User: The target is UDP-2,4-diacetamido-2,4,6-trideoxy-beta-L-altropyranose hydrolase from Arcobacteraceae.

Target sequence: MKKILFRCDSSSTIGLGHVKRCLVLAKRLEEQNKDLHIAFSTLDLKGNINQEILKNGFVIYFLKDTNVNFLNDILKKQGIDFLIIDSYDIDDVFEKNIK

Starting nanobody, numbered sequentially: QVQLQESGGGLVQAGGSLRLSCTVSGRIRSVLVIGWFRQAAGKGREFVAAMDWFSGTTYHTDSVKGRFTISKDSAKNTMYLQMNSLKPEDTAVYYCAHSRIAYDGDFGIDLWNWGQGTQVTVSS

Model: All structures and outcomes here are computed predictions, with no binding measured.

User: The binder's Y103, in CDR3, hydrogen-bonds to the target's D44 and rests against F62. Does Y103F strengthen binding?

Model: No, predicted binding weakens, and the complex can't be modelled reliably. Phenylalanine lacks the hydroxyl, so the bond to D44 probably matters.

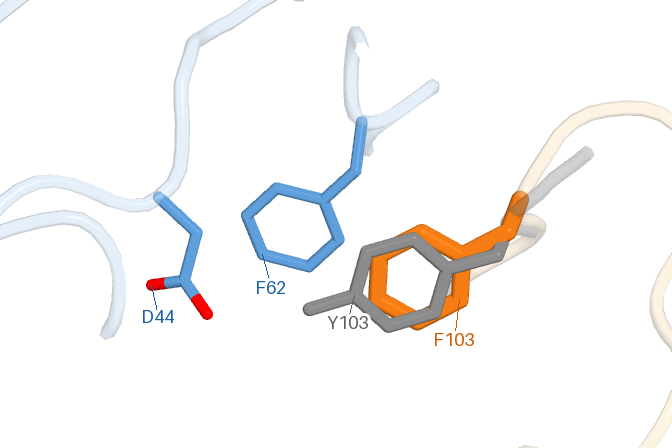
Y103F beside target D44 and F62, with the old side chain gray, the new one orange and target residues blue. The close-ups each come from a single predicted structure, whose polar contacts are dashed; the text follows the consensus of the predictions, so the two can differ.

User: A102 pairs its backbone with target I60 and F62 and touches Y61. Tell me if A102R compromises binding.

Model: It doesn't; predicted binding strengthens, making this the baseline. Arginine keeps the same contacts. Elsewhere, binder R29 gains a hydrogen bond to K34's backbone and binder D52 loses one to Y61, leaving the gain without a clear explanation.

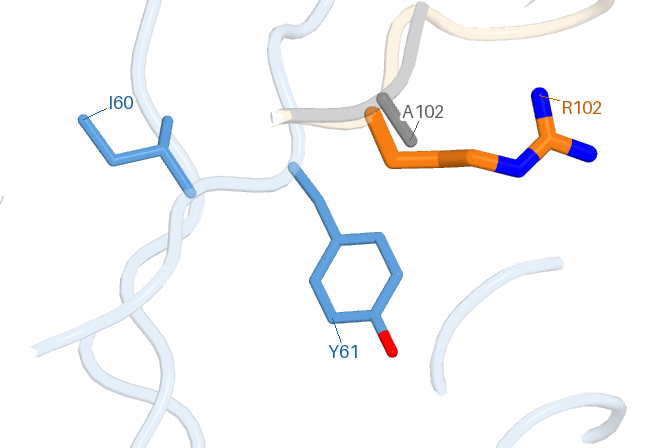
A102R beside target I60 and Y61.

User: F54, in CDR2, lies against target M1 and H37. Would F54Y make a stronger or weaker binder?

Model: Neither; the prediction is comparable, so F54 stays. Tyrosine touches the same residues, and its hydroxyl finds no partner.

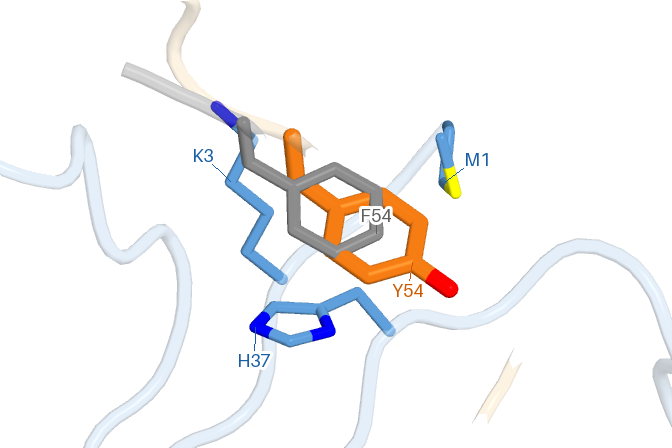
F54Y beside target M1, K3 and H37.

User: I'm thinking about R102I, where arginine pairs with the target's backbone and touches Y61. Worth it?

Model: Probably not; predicted binding falls sharply, and no dependable pose emerges. Isoleucine branches right beside the backbone, which might crowd this particular pairing.

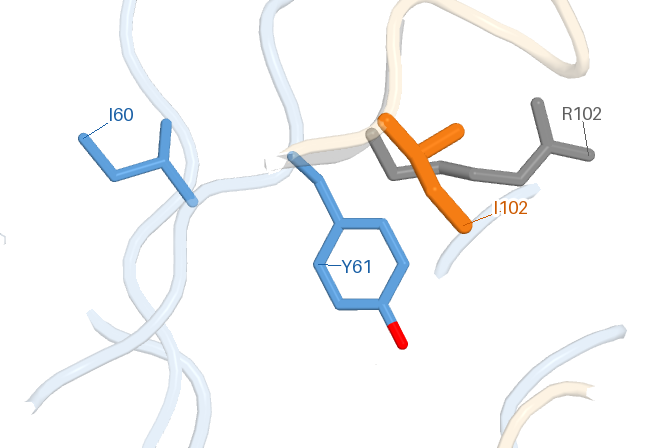
R102I beside target I60 and Y61.

User: R27, in CDR1, forms a salt bridge with target E30 and touches G57. Does R27I improve binding?

Model: No, predicted binding matches the baseline, which stands. Isoleucine makes no lasting contact, but binder R29 moves from K34 to the backbone of N56 and G57, perhaps compensating.

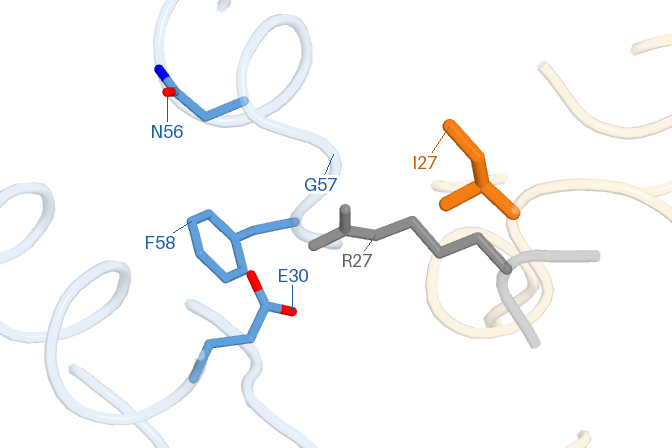
R27I beside target E30, N56, G57 and F58.

User: R29 hydrogen-bonds to the target's K34 backbone, and S55, in CDR2, touches Q78. Tell me if R29E with S55D compromises binding.

Model: Yes, severely in the prediction, with no reliable pose. A carboxylate at 29 can't donate that hydrogen bond and may repel target E30, but the pair doesn't reveal which change is responsible.

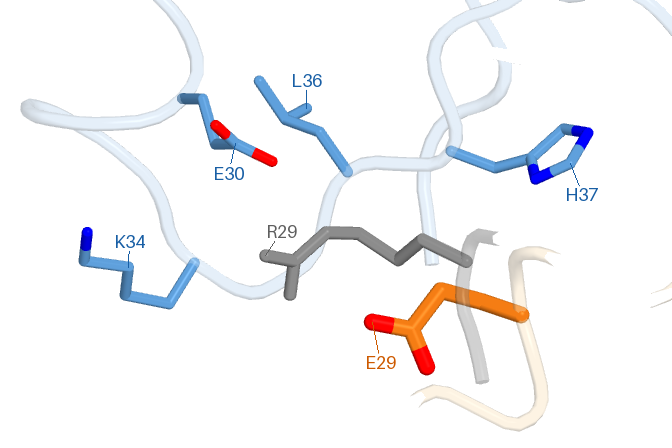
R29E, one of the paired changes, beside target E30, K34, L36 and H37.

User: And with R29Y alone replacing that K34 partner, is the binder stronger or weaker?

Model: Weaker, by prediction. Tyrosine lies against target M1 instead, and binder S55 loses touch with Q78. Arginine's long, charged hydrogen-bond donor may suit this area better than a ring.

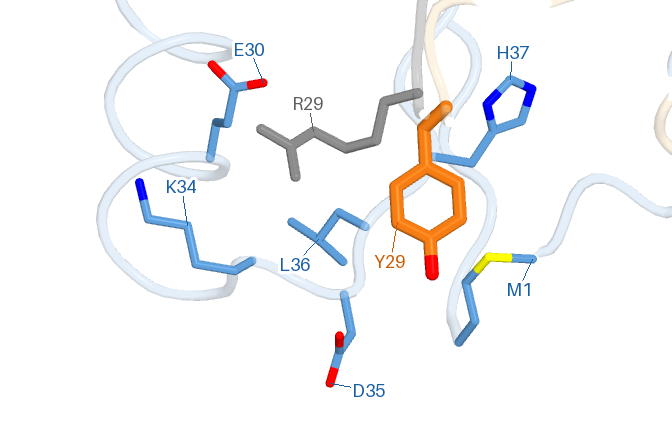
R29Y beside target M1, E30 and K34.

User: D104, in CDR3, pairs with the target's F62 backbone, touches F70 and sits near the like-charged D73. Is D104E worth it?

Model: Probably, yes. A gain is predicted, and it joins the baseline. Glutamate touches K64 and F70, without the F62 pairing. Its extra carbon may give the charge more freedom to avoid D73.

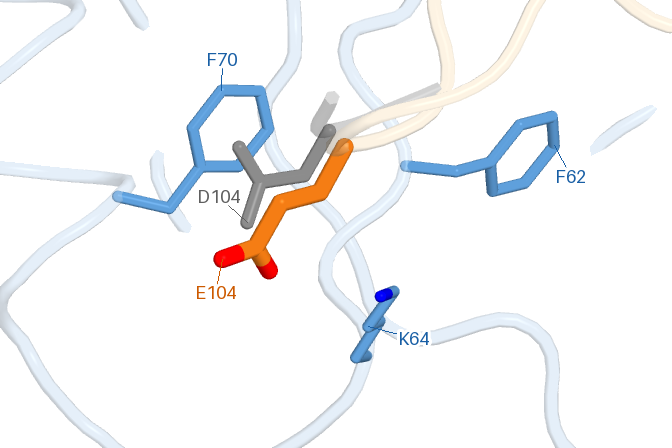
D104E beside target F62, K64 and F70.

User: R100, also in CDR3, hydrogen-bonds to the target's L54 backbone, touches L54 and V59, and pairs with I60's backbone. Does R100W bring stronger binding?

Model: No, modelled binding weakens. Only the I60 pairing survives, suggesting that the bulky, rigid ring can't settle against L54 and V59.

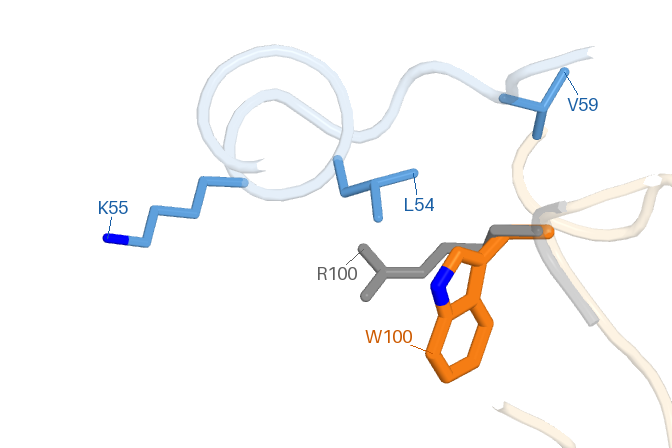
R100W beside target L54, K55 and V59.

User: Tell me if R100Q, replacing the same arginine against L54, V59 and I60, compromises binding.

Model: It doesn't; predicted binding improves, and Q100 enters the baseline. Glutamine keeps those contacts and adds a hydrogen bond to F58's backbone, plausibly because its compact amide can both donate and accept. Meanwhile, binder R29 engages N56 and G57, and R27 loses its bonds to E30 and G57.

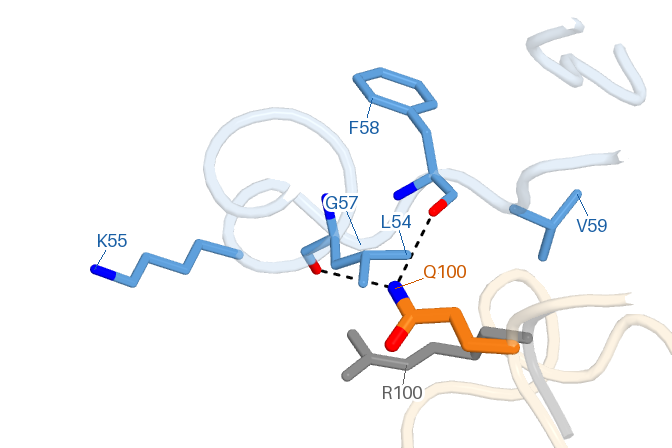
R100Q beside target L54, F58 and V59.

User: F54 still rests on target M1 and H37. On this baseline, is F54Y stronger or weaker?

Model: Neither; it is again predicted to be comparable and isn't kept. The contacts are unchanged, so the ring seems sufficient.

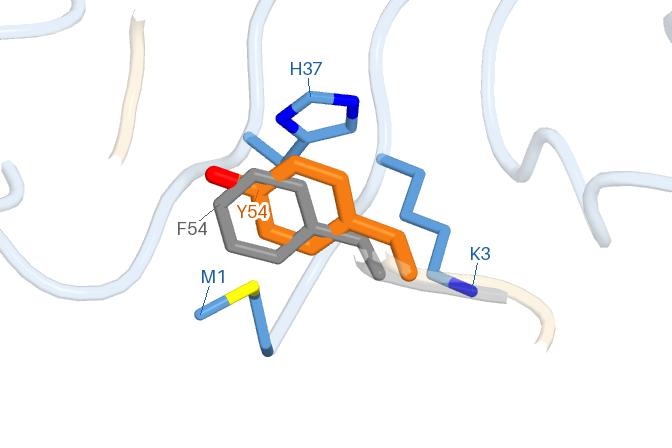
F54Y beside target M1, K3 and H37.

User: What about R102L, at the arginine that touches target Y61 and pairs with I60 and F62? Worth it?

Model: Not for binding; no change is expected, so R102 stays. Leucine keeps those contacts, and binder D52 regains its bond to Y61. Charge appears dispensable here, and leucine branches farther from the backbone than isoleucine, which may explain why it fits.

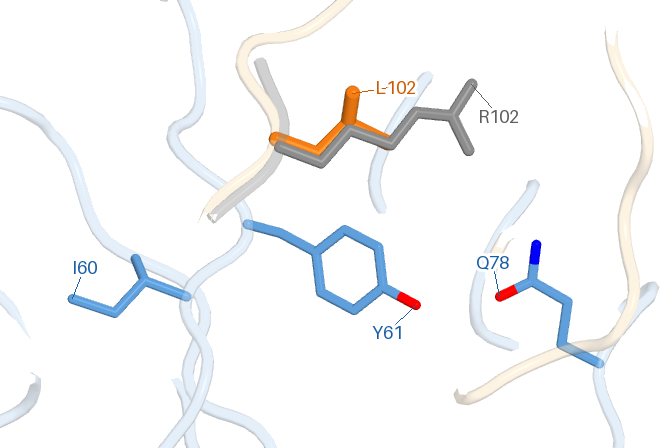
R102L beside target I60, Y61 and Q78.

User: S55 now both touches and hydrogen-bonds to target Q78. Does S55R strengthen binding?

Model: No, predicted binding drops. Arginine touches K77 and Q78 and bonds to K77's backbone, but the Q78 bond goes. Binder R29 also leaves N56 and G57, while R27 regains E30. A large positive residue may sit poorly among the target's lysines.

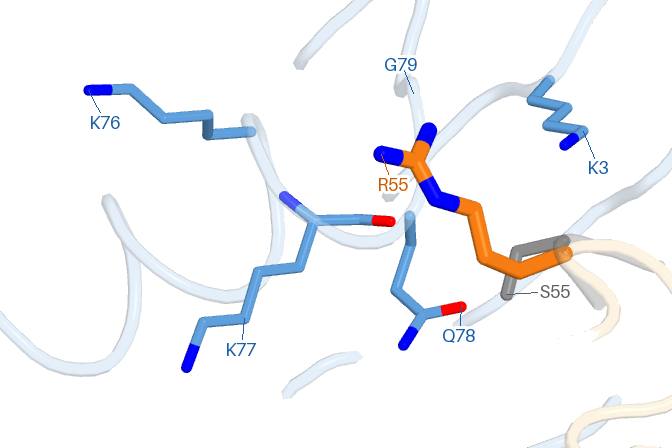
S55R beside target K76, K77 and Q78.

User: L32, in CDR1, touches target V59 and Y61, while G108, in CDR3, has no consistent contact. Tell me if L32A with G108D compromises binding.

Model: It doesn't; stronger binding is predicted, and both join the baseline. A32 touches only V59, and D108 makes no stable contact. Binder S55 and T57 now bond to K77's backbone, with S55 giving up its Q78 bond. The smaller alanine might let CDR2 settle differently, but neither change can be credited alone.

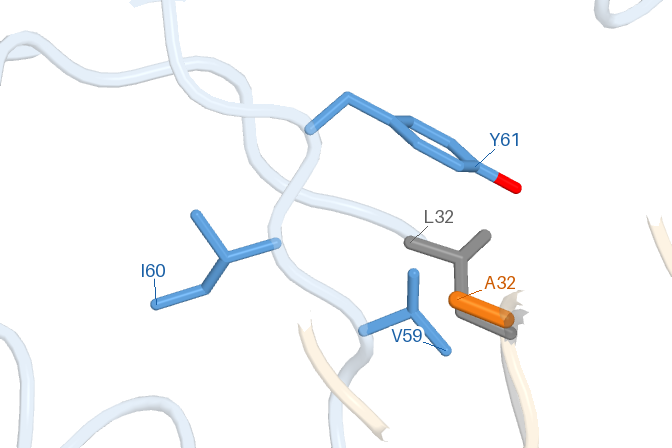
L32A, one of the paired changes, beside target V59, I60 and Y61.

User: Y103 still bonds to target D44 and rests on F62. Would you call Y103R stronger or weaker?

Model: Neither; predicted binding is comparable, and Y103 stays. Arginine forms a salt bridge with D44 and still touches F62. Given the phenylalanine result, a polar partner for D44 seems more important than a ring.

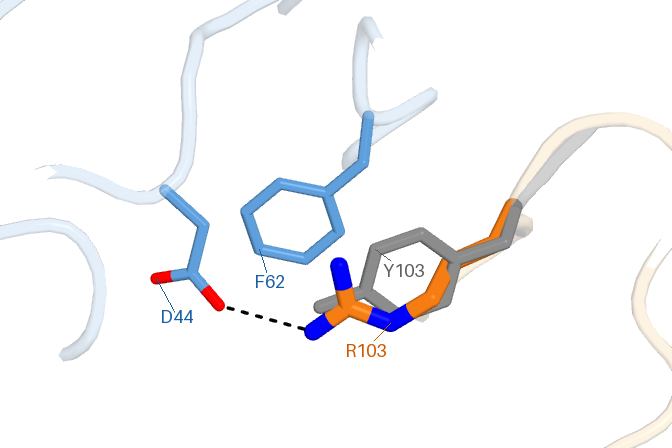
Y103R beside target D44 and F62.

User: I34, in CDR1, has no regular contact with the target. Is I34M worth it?

Model: Not for binding; no change is expected, and it isn't adopted. Methionine makes no lasting contact either, which probably explains the indifference.

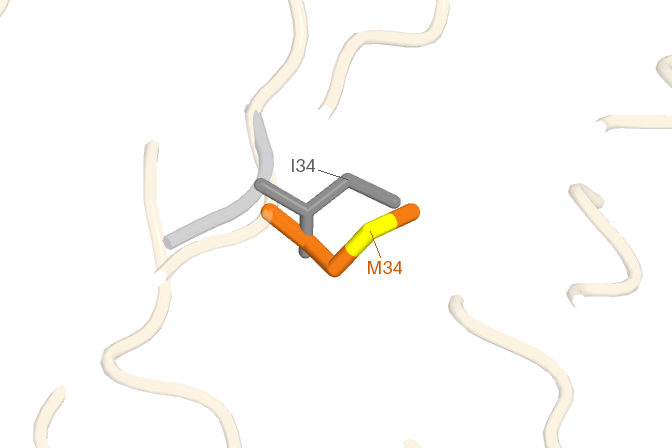
I34M, with no target residue close enough to draw.

User: Q100 bonds to the target backbone at L54, F58 and I60, and touches L54. Does going back with Q100R strengthen binding?

Model: No, predicted binding falls steeply. Arginine keeps the L54 contact and I60 pairing but loses the hydrogen bonds to L54 and F58, and binder R29 shifts from N56 and G57 to K34. This supports the idea that the shorter amide fits this stretch of backbone better.

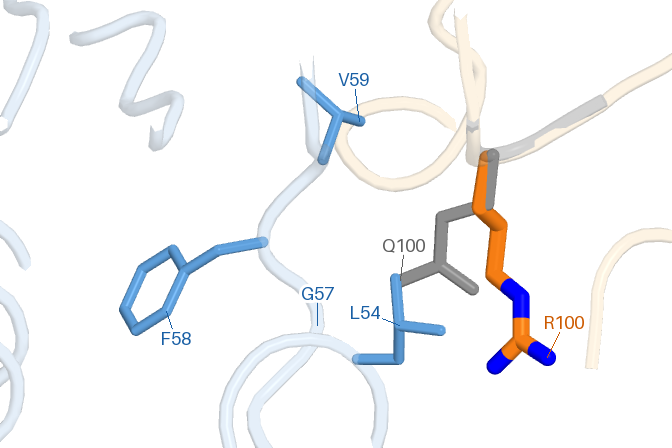
Q100R beside target L54, G57, F58 and V59.

User: R102 still pairs with target I60 and F62 and touches Y61. Tell me if R102F compromises binding.

Model: Yes, predicted binding suffers. Phenylalanine keeps those contacts, binder D52 trades its Q78 contact for a bond to Y61, and Y103 touches K64. These shifts don't clearly explain the loss.

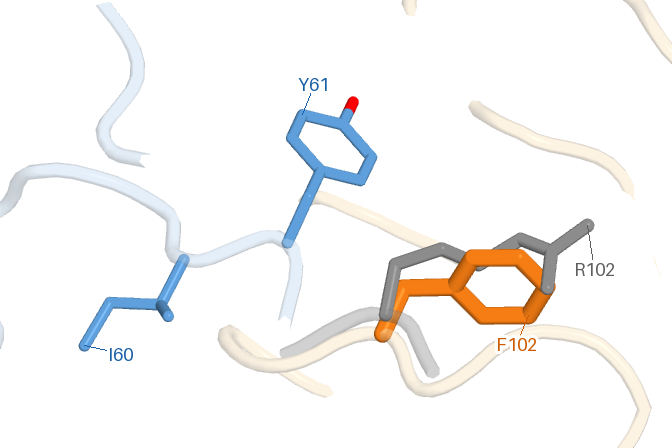
R102F beside target I60 and Y61.

User: Which design comes out best overall?

Model: The one carrying L32A, R100Q, A102R, D104E and G108D. It is predicted to bind far better than the start, and its interface is modelled with confidence.

Final sequence: QVQLQESGGGLVQAGGSLRLSCTVSGRIRSVAVIGWFRQAAGKGREFVAAMDWFSGTTYHTDSVKGRFTISKDSAKNTMYLQMNSLKPEDTAVYYCAHSQIRYEGDFDIDLWNWGQGTQVTVSS

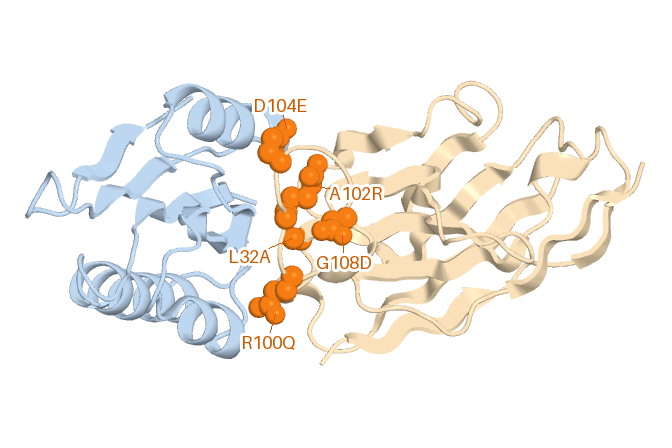
The whole final complex, with the target pale blue, the binder pale orange and side chains that differ from the start as orange spheres.

User: What does this target want from a binder?

Model: The predictions favor a CDR3 that pairs its backbone with the target's strand at I60 and F62. Binder position 100 does best with glutamine, which bonds to the L54 and F58 backbone, while I101 lies against L54 and F62. Position 102 suits arginine or leucine, and 103 wants a donor for D44, either tyrosine or arginine. At 104, glutamate beats aspartate, and in the final model it forms a salt bridge with K77 despite lying near D73.

Around that core, the models favor R29 reaching target E30, N56 and G57, an aromatic ring at 54 against H37, and serine at 55 beside K77 and Q78. A32 and D108 are supported only as a pair.

The predictions argue against tryptophan or arginine at 100, isoleucine or phenylalanine at 102, phenylalanine at 103, tyrosine at 29, arginine at 55, and acidic residues at 29 and 55 together.